Side-chain chemistry of a minibinder for a Nematocida acetyltransferase

How does a small protein cover a patch of exposed leucines, methionines and aromatic rings while also satisfying the polar groups around it? That is the problem posed by this largely helical site on our target, peptide alpha-N-acetyltransferase from Nematocida.

Here is the target sequence: MTVKDVYYVKECNRRNLPENYHILFLLYMLVMYTDSCFVAENKKGEIIGYSIGKLKDSLEKDETTKTEDISGYILSLAVDKSYRGVGLGKILFSLSLYSLINRLKKQTSVFKVYLNVRETNTAAISMYERVFQFSKESEEKNYYADGESSFLMSRVFNINESE

And here is our starting binder, 92 residues long: EAQLRRKLAELFAAVGVSADPASAREAVRILREKGLSPEEKQRFKEAFERIMRRMLGPDFDVKGLSIHLDADGVTVVDRNGRRRFIPYDPNQ

Every structure and binding effect we discuss is a model prediction, and experiments might show something different. Each trial alters the current lead, the best design so far, and is judged against it.

1. We begin with P90D, at a loop proline that makes no lasting contact with the target. Binding with P90D is predicted to hold. The aspartate finds no partner either, which may be why the new charge is tolerated. The starting design remains the current lead.

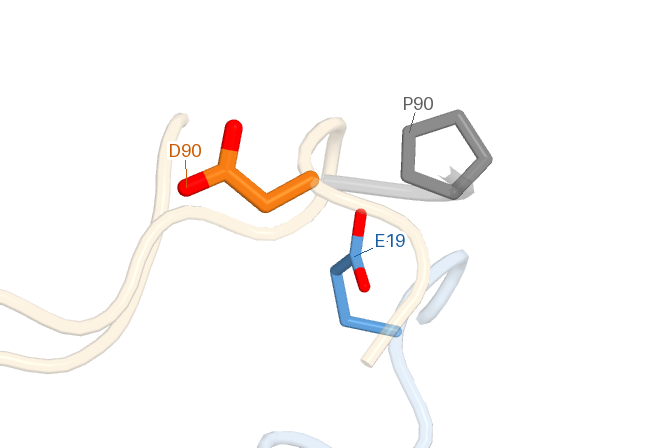
P90D near target E19, with the old side chain overlaid in gray, the new one in orange and the target in blue. In every panel, a dashed line is a polar contact in that particular model; the text counts only contacts that most of the models share.

2. E1S replaces the binder's first residue, a glutamate with no stable partner on the target. The E1S form of the binder is predicted to grip the target more tightly. The serine has no stable partner either, but the binder shifts and its V28 meets target L30. Removing a negative charge near target E19 might help, though the contacts do not establish that. We carry E1S forward.

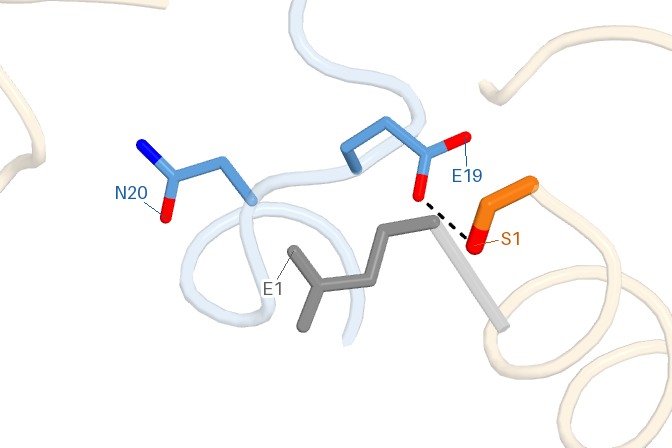
E1S, shown with target E19 and N20.

3. I86V trims an isoleucine in the binder's third strand that rests against target Y21, H22 and F25. What I86V does to modelled binding is leave it about as is. The valine gives up those contacts, but in the shifted pose binder R32 lies against target L30 and T34, and binder V62 against target Y28. Perhaps these offset the loss. We keep isoleucine.

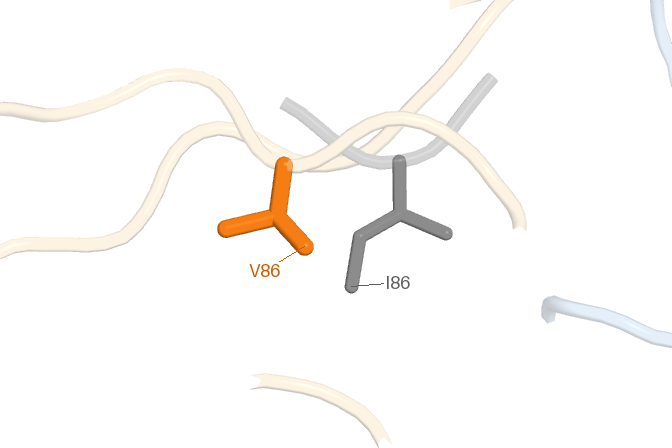
I86V in overlay, with no target residue near enough to draw.

4. S1Y puts an aromatic ring at the binder's first position, where serine has no regular contact. Binding-wise, the S1Y variant is predicted to be impaired. It cannot be placed reliably on the target, so we have no contacts to explain the result. Serine stays.

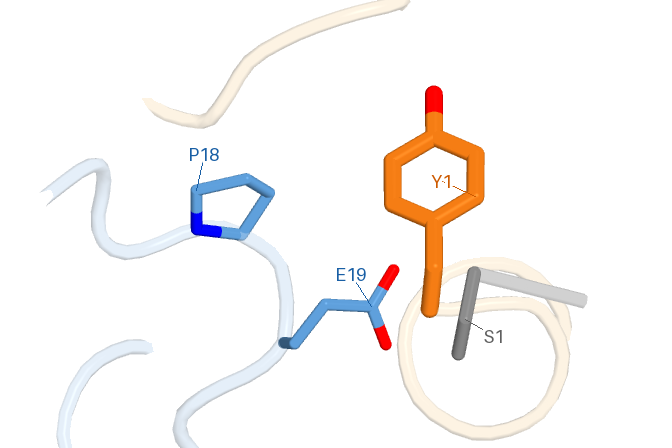
S1Y laid onto the earlier pose, with target P18 and E19.

5. R25A removes an arginine in the binder's second helix that hydrogen-bonds to the backbone of target G45. If R25A is tested, it is expected to come out ahead of the current lead. The alanine touches target I47, and as the pose adjusts, binder L8 reaches target L24. This spot seems to suit a nonpolar group better than a long, charged one, even at the cost of a hydrogen bond. R25A joins the current lead.

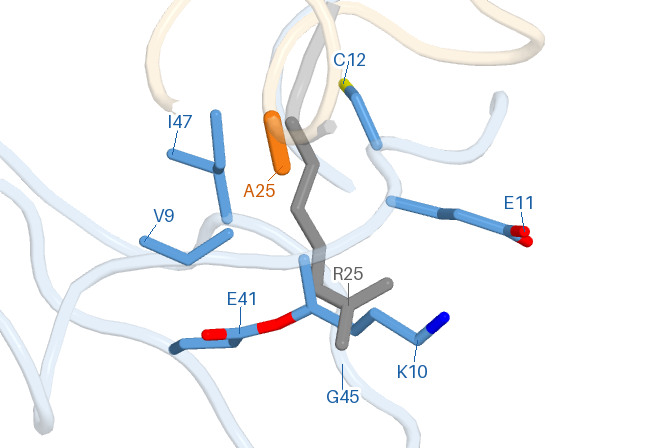
R25A among target residues including E41, G45 and I47.

6. A22K/A25W changes two binder alanines: A22, in a loop with no lasting target contact, and A25, against target I47. With this pair included, the binder is predicted to outbind the current lead by a wide margin. The lysine finds no partner, while the tryptophan nestles among target I23, L26, L30, V39, I47 and Y50. The binder also resettles, so that its S1 hydrogen-bonds to target Y21, and its Q3 bonds to target E19 and leans on Y21. Burying a broad ring in a hydrophobic pocket is the likely benefit, but this trial alone cannot divide the credit. We keep both mutations.

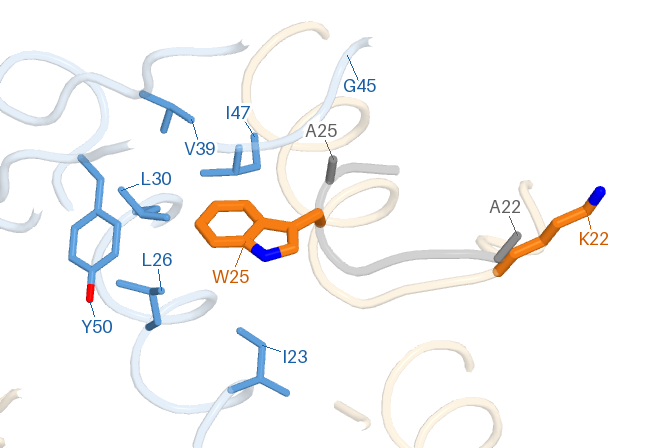
A22K/A25W, with target I23, L26, L30, V39, G45, I47 and Y50.

7. W25K puts lysine in place of the tryptophan that occupies that pocket. Binding with W25K is predicted to worsen sharply. The lysine makes no lasting contact, the pose moves, and binder S1 and Q3 lose their hydrogen bonds. A charged tip is presumably too costly to bury here. Since binder K22 is still present, it evidently cannot sustain the gain without a suitable residue at position 25. Tryptophan stays.

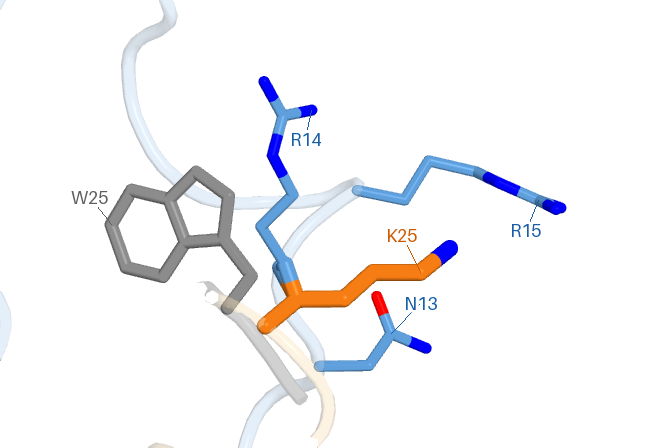
W25K in overlay, with target N13, R14 and R15.

8. W25L exchanges the same pocket-filling ring for a branched, nonpolar side chain. The W25L form is predicted to grip the target far less tightly. Leucine reaches only target I47, just as alanine did. Being hydrophobic is apparently not enough, and the pocket seems to need tryptophan's size and flat shape as well. The current lead stands.

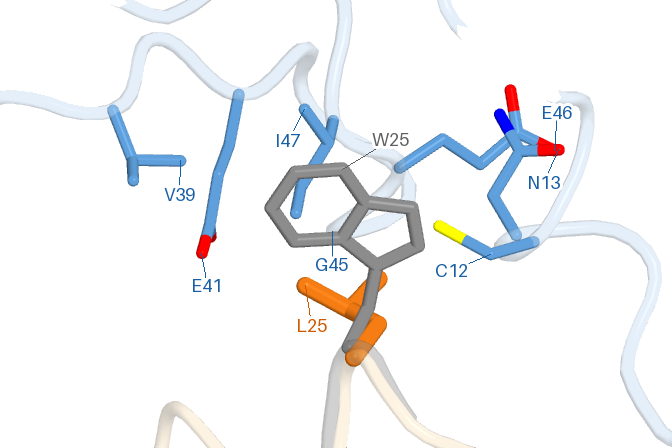
W25L among target residues including V39, E41 and I47.

9. L4F enlarges a leucine in the binder's first helix that sits against target Y21, I23 and L24. What L4F does to computed binding is weaken it. Phenylalanine keeps I23 and L24 but loses Y21, and the hydrogen bonds from binder S1 and Q3 go too. The ring may fit this space poorly and displace the start of the helix. We retain leucine.

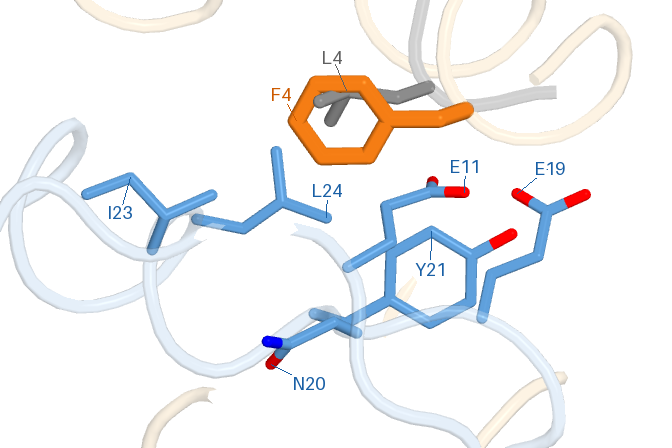
L4F beside target residues including Y21, I23 and L24.

10. K41I alters a lysine in the binder's third helix that both lies along target M32 and hydrogen-bonds to its backbone. Binding-wise, the K41I variant is predicted to be severely impaired. Isoleucine still touches M32, but its side chain cannot donate a hydrogen bond. The pose shifts, and binder S1 and Q3 disengage. The lysine's amino group probably helps pin this edge of the interface, and we keep it.

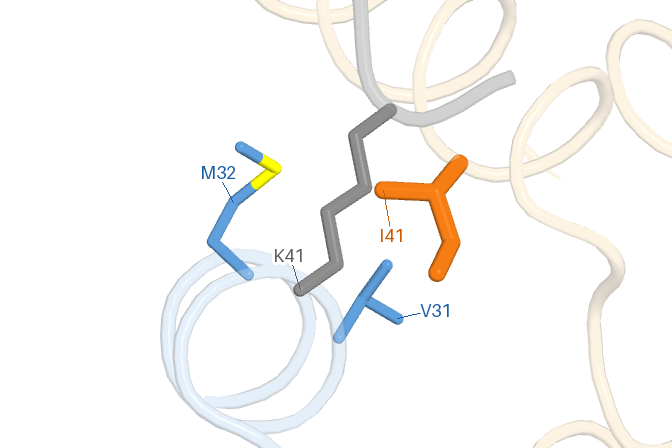
K41I, shown with target V31 and M32.

11. R83T/R84L replaces two arginines in the binder's third strand, neither in regular contact with the target in the current lead. If this pair is tested, it is expected to come out far behind. Neither new residue engages the target. The binder moves, gaining nonpolar contacts with target L24, F25 and Y28 while losing its bonds to target E19 and Y21. Nothing local explains so large an effect, and we adopt neither mutation.

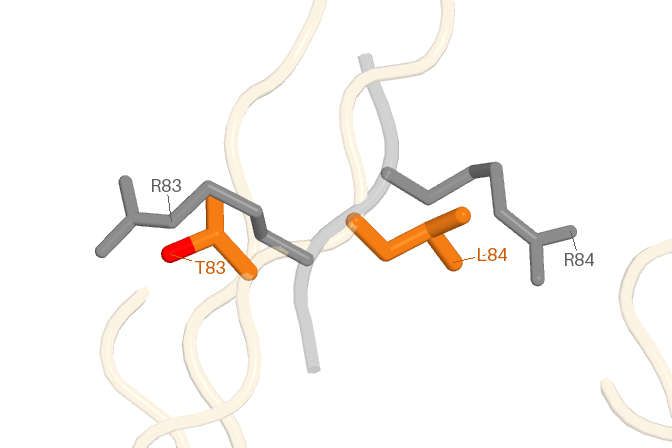
R83T/R84L in overlay, with no target residue near enough to draw.

12. L69Q/P87N changes a first-strand leucine that rests on target M29 and S76, and a third-strand proline that just grazes target H22. As long as this pair is included, the binder is predicted to underperform the current lead. The glutamine makes a backbone hydrogen bond with S76 but leaves M29, and the asparagine has no partner. Lost nonpolar contact or lost proline rigidity could each be responsible. We set the pair aside.

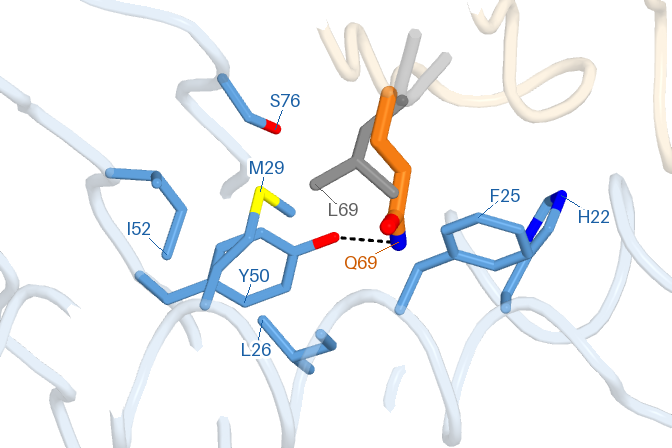
L69Q among target residues including M29, Y50 and S76.

13. Now we take R84L alone, replacing a binder arginine that has no stable target partner. Binding with R84L is predicted to worsen greatly. The leucine has no partner either, and although the overall pose holds, binder S1 and Q3 lose their contacts. So this mutation could by itself account for the result of R83T/R84L. The arginine may support the binder's own fold or charge balance, but the contacts cannot tell us. It stays.

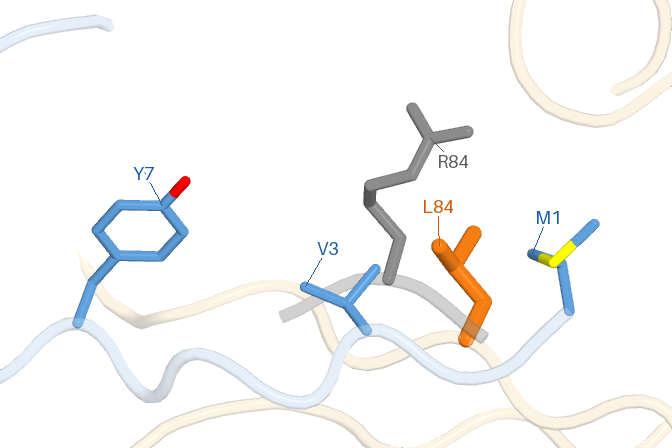
R84L, shown with target M1, V3 and Y7.

14. R83Y/Y88T changes the binder's neighbouring arginine, also unengaged, and a loop tyrosine that leans on target H22. The R83Y/Y88T form is predicted to grip the target less tightly. The new tyrosine finds no partner, and the threonine sits against target N16 and L17 in a shifted pose. Losing the ring against H22 is a plausible cost, though the two mutations are not separated. Neither is kept.

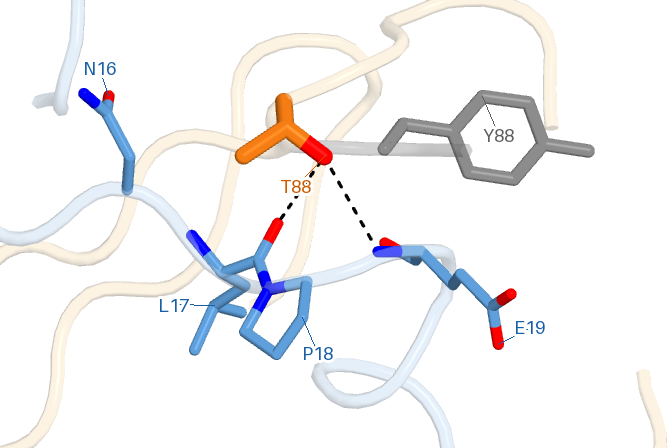
Y88T in overlay, with target N16, L17, P18 and E19.

15. S1E/I67Y replaces the binder serine that hydrogen-bonds to target Y21 and a first-strand isoleucine lying on target F25 and M29. What this pair does to predicted binding is weaken it greatly. The tyrosine keeps both of isoleucine's partners, but the glutamate makes no bond, and binder Q3 and L4 also come away from target Y21. That agrees with the earlier preference for serine over glutamate, although crowding by the tyrosine may contribute. The current lead is unchanged.

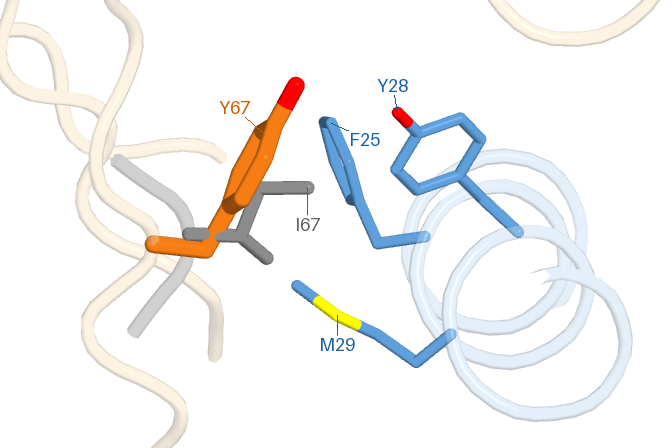
I67Y, shown with target F25, Y28 and M29.

The best design overall is therefore the one from trial 6. It carries E1S/A22K/R25W relative to the start and is predicted to bind far better, with a confidently modelled interface.

Here is its sequence: SAQLRRKLAELFAAVGVSADPKSAWEAVRILREKGLSPEEKQRFKEAFERIMRRMLGPDFDVKGLSIHLDADGVTVVDRNGRRRFIPYDPNQ

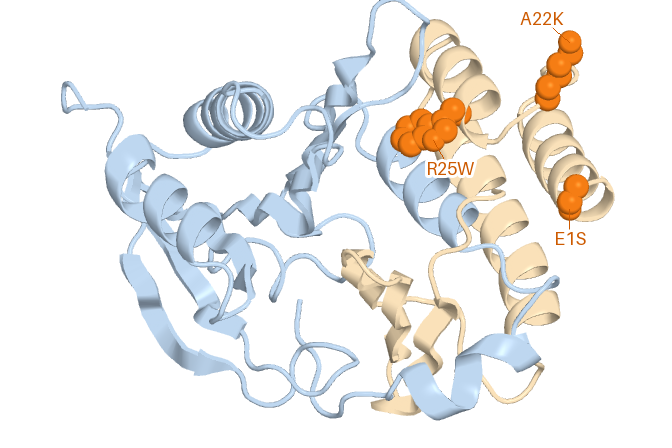
The whole final complex, with the target pale blue, the binder pale orange and the side chains of E1S/A22K/R25W as orange spheres.

So what does this target want? Above all, the predictions favor tryptophan at binder position 25, filling the pocket formed by target I23, L26, L30, V39, I47 and Y50. Alongside it, nonpolar binder residues such as L4, V28, F44, F48, M52 and I67 cover the target's exposed helix, although most of these are never varied here. At the edges, the predictions favor a small, neutral serine at binder position 1, leucine over phenylalanine at 4, and a lysine at 41 that can reach the backbone of target M32.

They argue against lysine or leucine in place of the tryptophan, and against leucine at binder position 84, even though the arginine there has no direct partner. Keeping binder I67, L69, P87 and Y88 looks prudent, but that advice rests on paired mutations. The modelled interface does tolerate valine at binder position 86 and aspartate at 90, at least in the earlier designs where we see them tried.